The target is a bacterial DNA-binding transcriptional regulator of the FrmR family.

Target sequence: MSDPATDNQPATPPDQEAHRHTSHPEVVKRLRRAEGHLRKIASMIEDGRPCVDVAQQLAAVEAAVHNAKQVFIRDHIDHCLDGHLTGGPQGRAVLAEFKDITRYL

Starting antibody Fv, with heavy chain (HC) and light chain (LC) each numbered sequentially: VH: DVQLKQSGSSLVQPSQSLSVTCTVSGFSLTDYGVHWVRQSPGKGLEWLGVIWSNGDTDYNAAFISRLSITKDNSKSQVFFKMNSLQARDTAIYYCARAEDSYDFPFVMAYWGQGTSVTVSS VL: DIQVTQTPSSLSASLGGKVTITCKTSQDVFNLFAWYQHKPGKGPRLLIHYATTLQPGIPSRFSGSGSGRDYSFSISNLEPEDIATYYCLQGYDPSTFGGGTKLEIK

Backbone model:
């Protein structure tokens, strides 16, 4: 009954994150801080804080997310260069992934 | 009225530990992070680390192996501990808070009075 | 780590004059940049945040400018109370102070 199609279940959450484990806890921590920061900025707007103050906080959280993105992408690039550069089909796949992710730097 | 008050000056023997308590008033430690900075004759101001409102910490990489920052929200106290002090750690140590209740950017607006620490050789 | 190079390390200037201090960062810090005054026996005093924004109560003769990796700080119409050491700080990841500039007034 549990044929191969229904047993193809590997939705283990850690598998994707284990691929990038060297920096992933740090990236998550940065993103959690940015999430909290955004929530507080929404409260500043509701409370009628001066617009310049709100704009500066928006710029700050944007920079925080940018930093988290840089850490994440650079870690992935390092992983691609360190462990997966081989000839043949696997080497071409790694190069394609490298090109894909660098668009977001 | 925002205040950060630090425990008094210390004389520390080489290889011993430094402990400084920062007691805050006028704000809640559940709303604001508290940073630690030192001023030394050789290097001026150096950022050491922070404990965030949610209890997470970040440390300067040069100090991470011997620095621990903890807090007690109900007592409004932040505890700074640094191990294995040497002569180069002679400095004035400050706790500080950002202007707003946000955990970024890493910019300090309110400062404690400082704790002078001398490491005798 | 983000490196911050502050120049000059010391300055001597006349009352009523103007001085400029510069800081360079090893990467873009997105104007998350601050300037501090530090006098002996007192805690550091935040003068400017977000590269250009004066803190409340700071006189307008203090100013900041710059973006990206290059930041400047100026004091015009120098007064005796301005004798201090000045530090820049990048607050982007995590915090790095410049080496400081000791200001003397002759």
């Amino acid at each position: 009954m549990s044929d191969p199609a229904t047993d193809n279940q590997p939705a283990t959450p850690p598998d994707q994150e284990a691929h990038r484990h060297t920096s992933h806890p740090e990236v998550v921590k940065r993103l959690r801080r940015a999430e909290g920061h955004l929530r507080k900025i929404a409260s500043m707007i509701e409370d009628g804080r001066p617009c310049v103050d709100v704009a500066q906080q928006l710029a700050a959280v944007e920079a925080a997310v940018h930093n988290a993105k840089q850490v994440f992408i650079r870690d992935h690039i390092d992983h691609c260069l360190d462990g997966h550069l081989t000839g043949g089909p696997q080497g071409r796949a790694v190069l394609a992934e490298f090109k894909d992710i660098t668009r977001y730097l | 009225d925002v205040q950060l008050k630090q425990s008094g000056s210390s004389l520390v023997q080489p290889s011993q530990s430094l402990s400084v308590t920062c007691t805050v008033s006028g704000f809640s430690l559940t709303d604001y992070g508290v940073h630690w900075v030192r001023q030394s004759p050789g290097k001026g101001l150096e950022w050491l680390g922070v404990i965030w409102s949610n209890g997470d910490t970040d440390y300067n990489a040069a100090f991470i192996s011997r620095l621990s920052i903890t807090k007690d929200n109900s007592k409004s106290q932040v505890f700074f501990k640094m191990n294995s002090l040497q002569a180069r750690d002679t400095a004035i140590y400050y706790c500080a808070r950002a202007e707003d209740s946000y955990d970024f950017p890493f910019v300090m607006a309110y400062w404690g009075q400082g704790t002078s620490v001398t490491v005798s050789s | 780590d983000i490196q911050v190079t502050q120049t000059p390390s010391s300055l001597s200037a006349s009352l009523g004059g103007k001085v400029t201090i510069t800081c360079k960062t090893s990467q873009d810090v997105f104007n998350l940049f601050a300037w501090y005054q530090h006098k002996p026996g007192k805690g550091p005093r935040l003068l400017i945040h977000y590269a250009t924004t004066l803190q409340p109560g700071i006189p307008s003769r203090f100013s900041g400018s710059g973006s990206g990796r290059d930041y400047s700080f100026s004091i015009s119409n120098l007064e005796p109370e301005d004798i201090a050491t000045y530090y820049c700080l990048q607050g982007y990841d995590p915090s790095t102070f410049g080496g400081g500039t000791k200001l003397e007034i002759k």

The structures here are computed, and so is the direction of every change in binding; none of it has been checked by experiment.

Step 1 is HC F104L, which ranks higher than the starting design. In CDR-H3, the phenylalanine packs against target H37 and A60. The smaller leucine only grazes target H37, Q57 and A60, and the antibody shifts on the target. Lighter contact doesn't explain a gain, though leucine may let the surrounding loops settle differently. This variant becomes the parent.

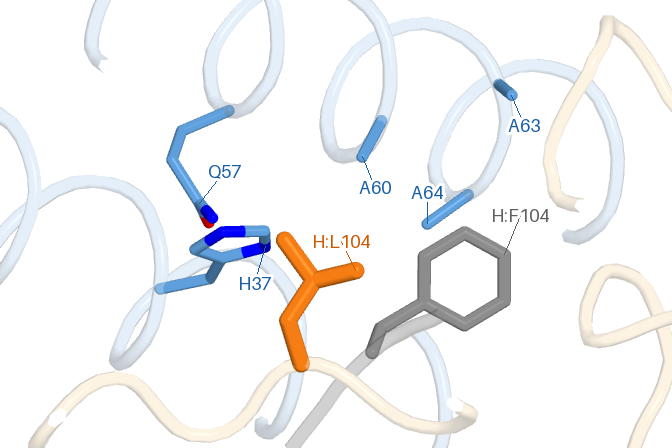
HC F104L beside target H37, Q57, A60, A63 and A64, with the old side chain in gray, the new one in orange and target residues in blue. Here and below, any dashes link polar atoms that lie close in one sampled model; a bond that most other predictions lack is treated as absent in the text.

Step 2, LC F30Y in CDR-L1, leaves the ranking about where it was. The phenylalanine lies against target A63 and H66, whereas the tyrosine covers target A59, A60 and A63 and makes a backbone hydrogen bond to Q57. Alanines leave a helix surface open enough for a ring to lie close against it.

The pose moves too. HC D100 gains a salt bridge to target K40, HC Y102 packs against target R39, and LC N31 hydrogen-bonds to target Q56. In exchange, HC D31 loses its backbone hydrogen bond to target K40, LC L32 leaves target A60, and LC Y50 leaves target Q56. The gains and losses seem to cancel, and the parent stays.

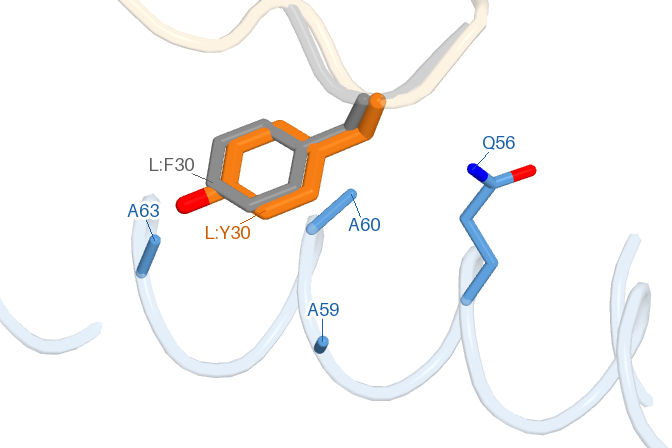
LC F30Y near target Q56, A59, A60 and A63, with the old binder overlaid on the new pose.

In step 3, HC S101G is predicted to be damaging. Serine and glycine both just brush target K40, so the contacts offer little explanation. Glycine allows more backbone conformations, and a looser CDR-H3 could cost more to order on binding. The serine is kept.

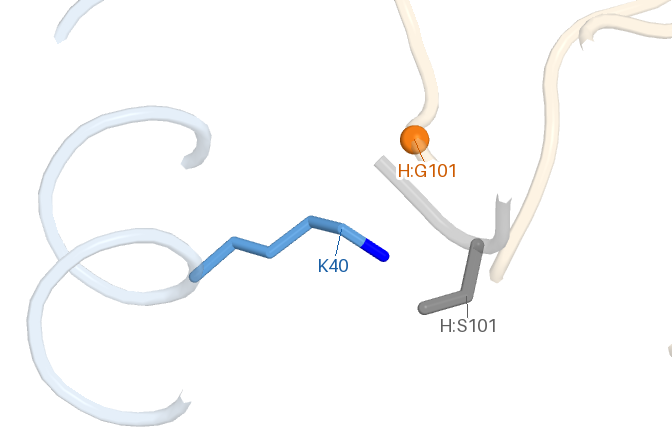
HC S101G next to target K40, with the old binder placed on the new pose.

Step 4 tries LC L32I, and it ranks lower than the parent. This CDR-L1 leucine packs against target A60, while isoleucine only skims target H37 and Q57. In the shifted pose, HC L104 reaches target K40 and LC Y92 hydrogen-bonds to the backbone of target A64. However, LC F30 comes off target H66, LC Y50 comes off target Q56, and HC D31 loses its bond to target K40. Isoleucine is just as hydrophobic but branches closer to the backbone, so shape is the likely problem. The mutation is dropped.

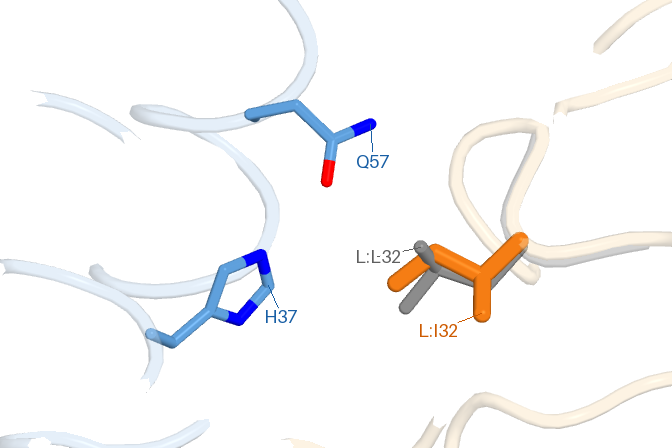
LC L32I with target H37 and Q57, the old binder superimposed on the new pose.

With LC Y92N in step 5, the design ranks far lower. The CDR-L3 tyrosine packs against target A63 and N67, and asparagine replaces that with a hydrogen bond to N67. As the pose shifts, neighbouring LC D93 gives up its own bond and packing with target N67, gaining a backbone hydrogen bond to target R30 and a salt bridge to R33. HC D31 again loses target K40. The new polar contacts apparently cannot replace a broad ring against the helix, so the tyrosine stays.

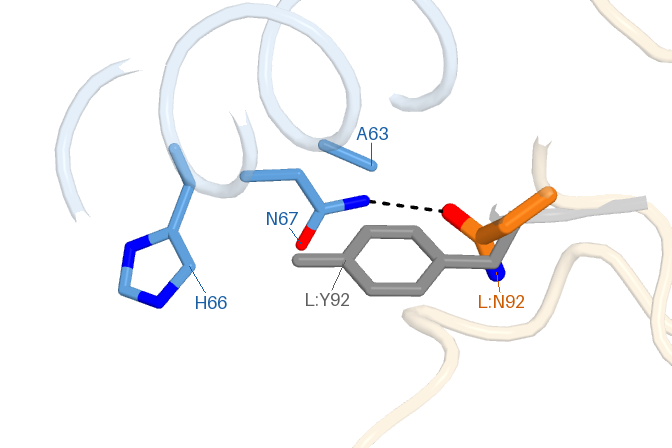
LC Y92N alongside target A63, H66 and N67.

Step 6 combines HC L104F, LC F30Y and LC S95A, and the set is predicted to be advantageous. The restored HC F104 packs against target H37, which leucine only grazed. LC Y30 trades target H66 for the A59, A60 and A63 patch and the backbone bond to Q57. Position 95, in CDR-L3, has no lasting target contact as serine or alanine.

The surrounding changes repeat step 2: HC D100, HC Y102 and LC N31 engage target K40, R39 and Q56, respectively, while HC D31, LC L32 and LC Y50 lose contacts. That points to LC F30Y as the source of the new pose, but it gave no gain alone. Phenylalanine at HC 104 may suit this pose better, or LC A95 may help indirectly; the two aren't separated. All three mutations go into the new parent.

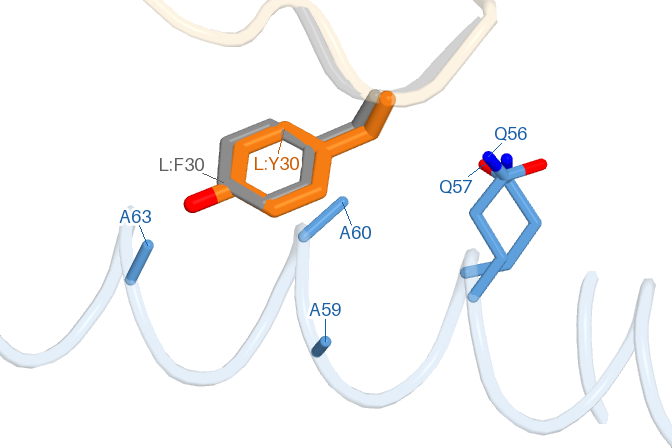
LC F30Y among target Q56, Q57, A59, A60 and A63, with the old binder overlaid on the new pose.

Step 7 makes HC Y102V, HC F104M and LC D93N together, and ranks much lower. In the parent, HC Y102 lies against target R39 and K40, HC F104 against target H37, and LC D93 forms a salt bridge with target R30. The variant cannot be placed on the target with confidence, so its contacts are unknown. Losing two rings and a complementary charge is a plausible cause, though no single mutation can be blamed. None is kept.

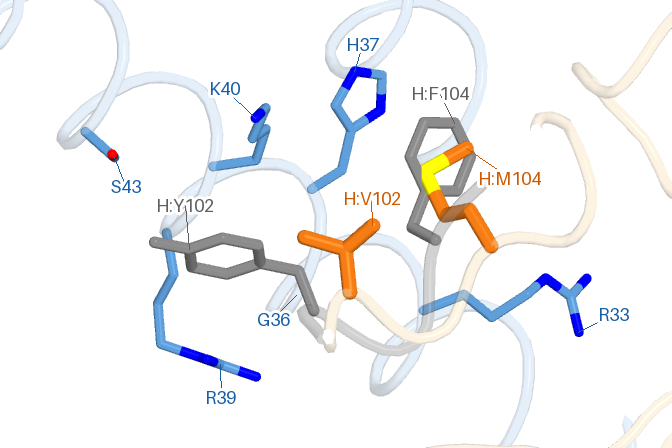
HC Y102V and F104M, laid onto the parent's pose near target R33, G36, H37, R39, K40 and S43.

LC Y50W, step 8, is predicted to be tolerated, with no clear change in rank. This CDR-L2 tyrosine makes only slight contact with target K40 and Q57. The larger tryptophan packs against both, and HC F104 picks up target R33. More contact doesn't translate into a predicted gain here, and the parent keeps its tyrosine.

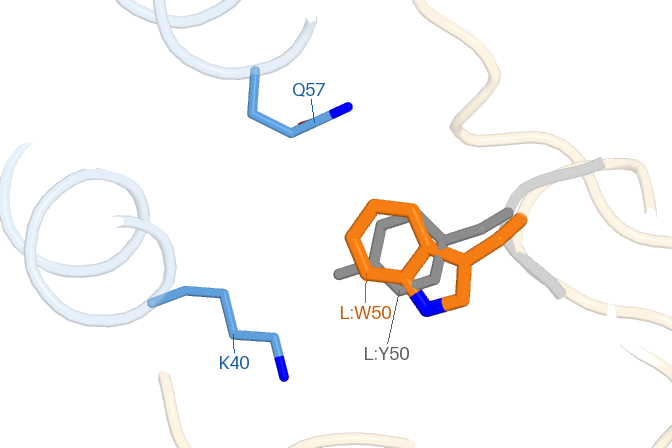
LC Y50W beside target K40 and Q57.

Step 9 is LC F33L, which ranks level with the parent. Neither residue at this CDR-L1 position holds a contact with the target, and one hydrophobic side chain can probably stand in for the other within the antibody. The parent is unchanged.

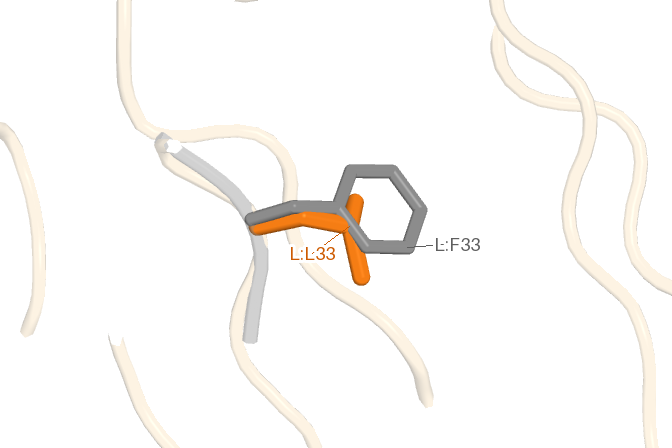
LC F33L, with no target residue near enough to be drawn.

In step 10, HC Y102D, LC Y30H and LC Y92F are together predicted to be severely damaging. Aspartate at HC 102 makes no stable contact where tyrosine packed against target R39 and K40, even though its charge looks suitable. LC H30 keeps target A60 and A63 but loses A59 and the bond to Q57. LC Y92 had been packing on target A60 and hydrogen-bonding to the backbone of A60 and A64; phenylalanine, lacking the hydroxyl, simply packs against target A63, A64 and N67.

The pose shifts, returning LC L32 to target A60 but taking HC D56 off target K29 and breaking the bond from LC N31 to target Q56. Any of the three mutations could contribute, and all are discarded.

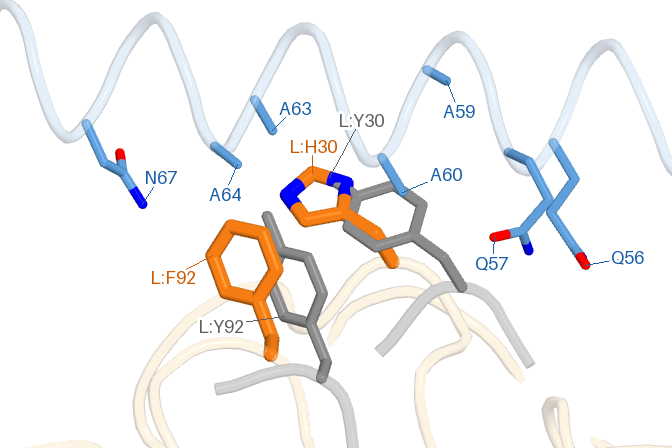
LC Y30H and Y92F with target Q56, Q57, A59, A60, A63, A64 and N67.

Step 11 brings HC D100S, HC Y102G and LC L32N, and the result ranks lower. HC S100 reduces the salt bridge with target K40 to a hydrogen bond, and HC G102 has no side chain to lay against target R39 and K40. LC N32 does hydrogen-bond to target Q57, which leucine only brushed, but LC N31 loses its bond to target Q56. In CDR-H2, HC W52 and D56 also stop packing against target R33 and K29. The new hydrogen bonds seem insufficient to cover these losses, and the parent stands.

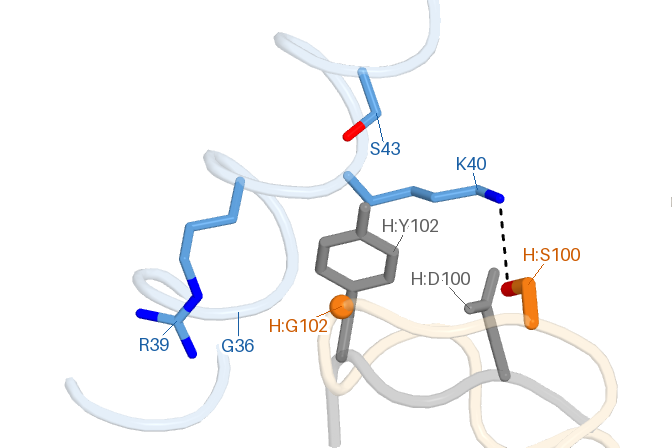
HC Y102G and D100S near target G36, R39, K40 and S43.

The step 12 variant, HC D100K with HC Y102H and LC Y30H, ranks far below the parent. HC K100 loses the salt bridge to target K40 and makes no lasting contact, as might be expected of a positive charge near another lysine. HC H102 leaves target R39 and K40 and merely grazes Q57, while LC H30 retains only target A63.

The antibody shifts so that LC L32 meets target A60 and LC Y50 and T53 meet target Q56. Meanwhile, LC N31 loses target Q56 and LC Y92 loses its bond to the target A60 backbone. Charge reversal and smaller rings may both hurt, but their shares are unknown. The set is dropped.

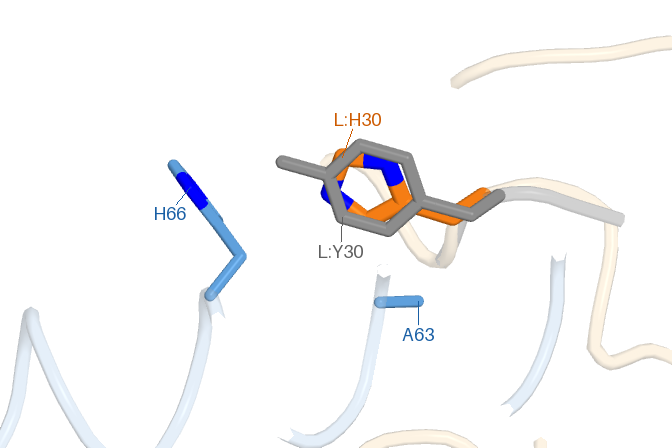
LC Y30H by target A63 and H66, with the old binder laid onto the new pose.

Step 13, LC Y50Q, makes no appreciable difference to the ranking. Tyrosine lightly touches target K40 and Q57, and glutamine just as lightly touches target K40 and R49. Taken with the tryptophan result, this suggests that the position contributes little in this pose. The parent is retained.

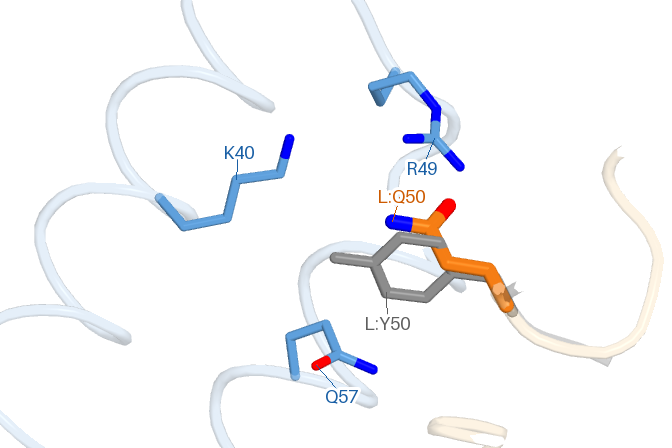
LC Y50Q near target K40, R49 and Q57.

For step 14, the mutations are HC Y102T, HC F104T and LC Y92I, and the predicted damage is large. They remove the rings lying against target R39 and K40, H37, and A60, respectively, along with the hydrogen bonds from LC Y92 to the target backbone. No reliable pose emerges. Short, branched side chains probably cannot span the same surface, although their individual effects aren't resolved. None is carried forward.

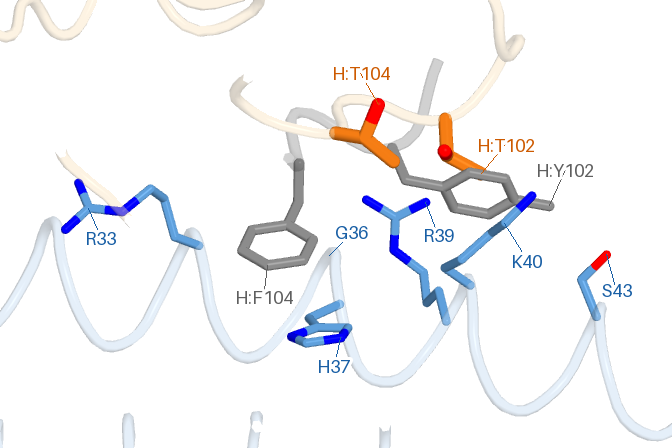
HC Y102T and F104T, placed on the parent's pose beside target R33, G36, H37, R39, K40 and S43.

Step 15 is LC L32E, and it ranks much lower. Leucine just reaches target H37 and Q57, and glutamate just reaches Q57, a difference too small to explain the drop. The charge may be partly shielded from water without finding a partner. Since isoleucine also fared worse in an earlier parent, both shape and nonpolar character may matter here. The leucine stays.

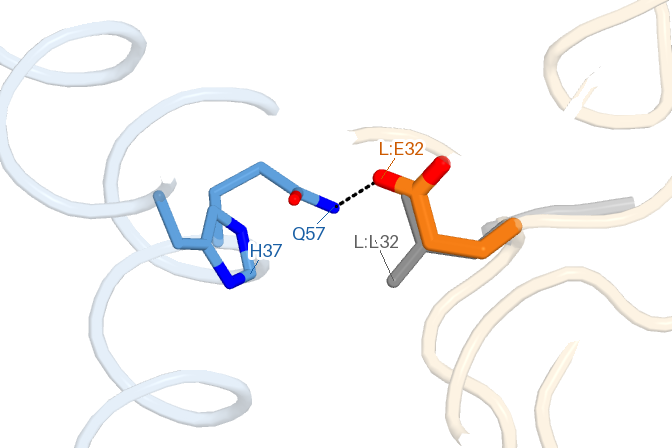
LC L32E next to target H37 and Q57.

HC F106V, in step 16, is predicted to be damaging. This CDR-H3 phenylalanine packs against target R33, and valine makes no steady contact. HC F104 gains packing on target R33, but HC D56 loses its packing on target K29. An aromatic face suits arginine's flat, charged end, and valine probably lacks both the surface and the reach. The mutation is not kept.

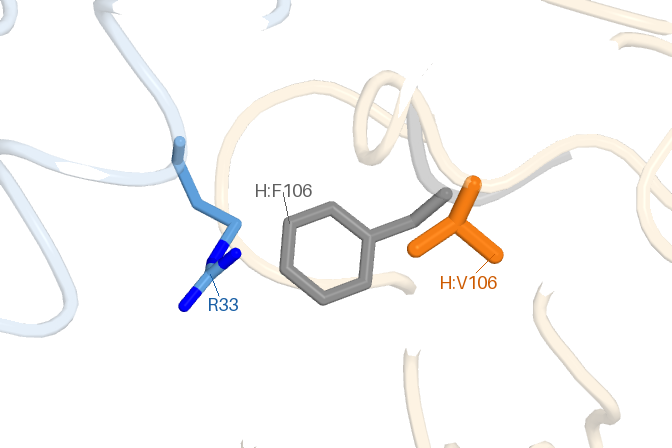
HC F106V beside target R33.

The best design overall is the one from step 6. It ranks higher than the start, with a moderately confident predicted interface, and differs from it only by LC F30Y and LC S95A, since HC 104 is back to phenylalanine.

Final sequence: VH: DVQLKQSGSSLVQPSQSLSVTCTVSGFSLTDYGVHWVRQSPGKGLEWLGVIWSNGDTDYNAAFISRLSITKDNSKSQVFFKMNSLQARDTAIYYCARAEDSYDFPFVMAYWGQGTSVTVSS VL: DIQVTQTPSSLSASLGGKVTITCKTSQDVYNLFAWYQHKPGKGPRLLIHYATTLQPGIPSRFSGSGSGRDYSFSISNLEPEDIATYYCLQGYDPATFGGGTKLEIK

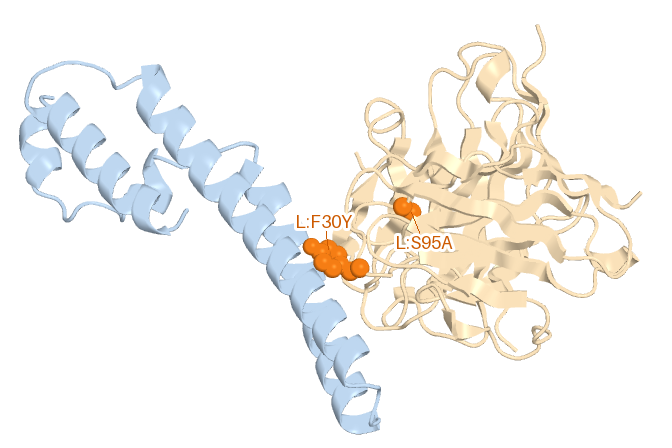
The whole final complex, with the target in pale blue, the binder in pale orange and side chains that differ from the start as orange spheres.

On the target's basic helix, from K29 to K40, the predictions favor aromatic rings backed by acidic residues. HC W52 and F106 pack against target R33, HC F104 against target H37, and HC Y102 against target R39 and K40. Salt bridges join HC D56, D58 and D100 to target R32, R33 and K40, respectively, and LC D93 to target R30, while the HC T57 backbone bonds to target K29. Of these, F106 has the clearest support from a single mutation. HC 104 also accepts leucine in the starting background, and Y102 and the tested aspartates were only changed in combinations.

On the target's alanine-rich stretch, from Q56 to N67, the predictions favor rings that lie close to the helix, with neutral hydrogen bonds around them. LC Y92 packs on target A60 and bonds to the target backbone, LC Y30 covers target A59, A60 and A63, and LC N31 engages target Q56. Leucine at LC 32 and serine at HC 101 are preferred despite their light contact, whereas LC 33 and LC 50 have some latitude.

The predictions argue against shrinking LC Y92 or HC F106, replacing several interface rings at once, putting a negative charge at LC 32 or a glycine at HC 101, and, less certainly, facing target K40 with a positive charge.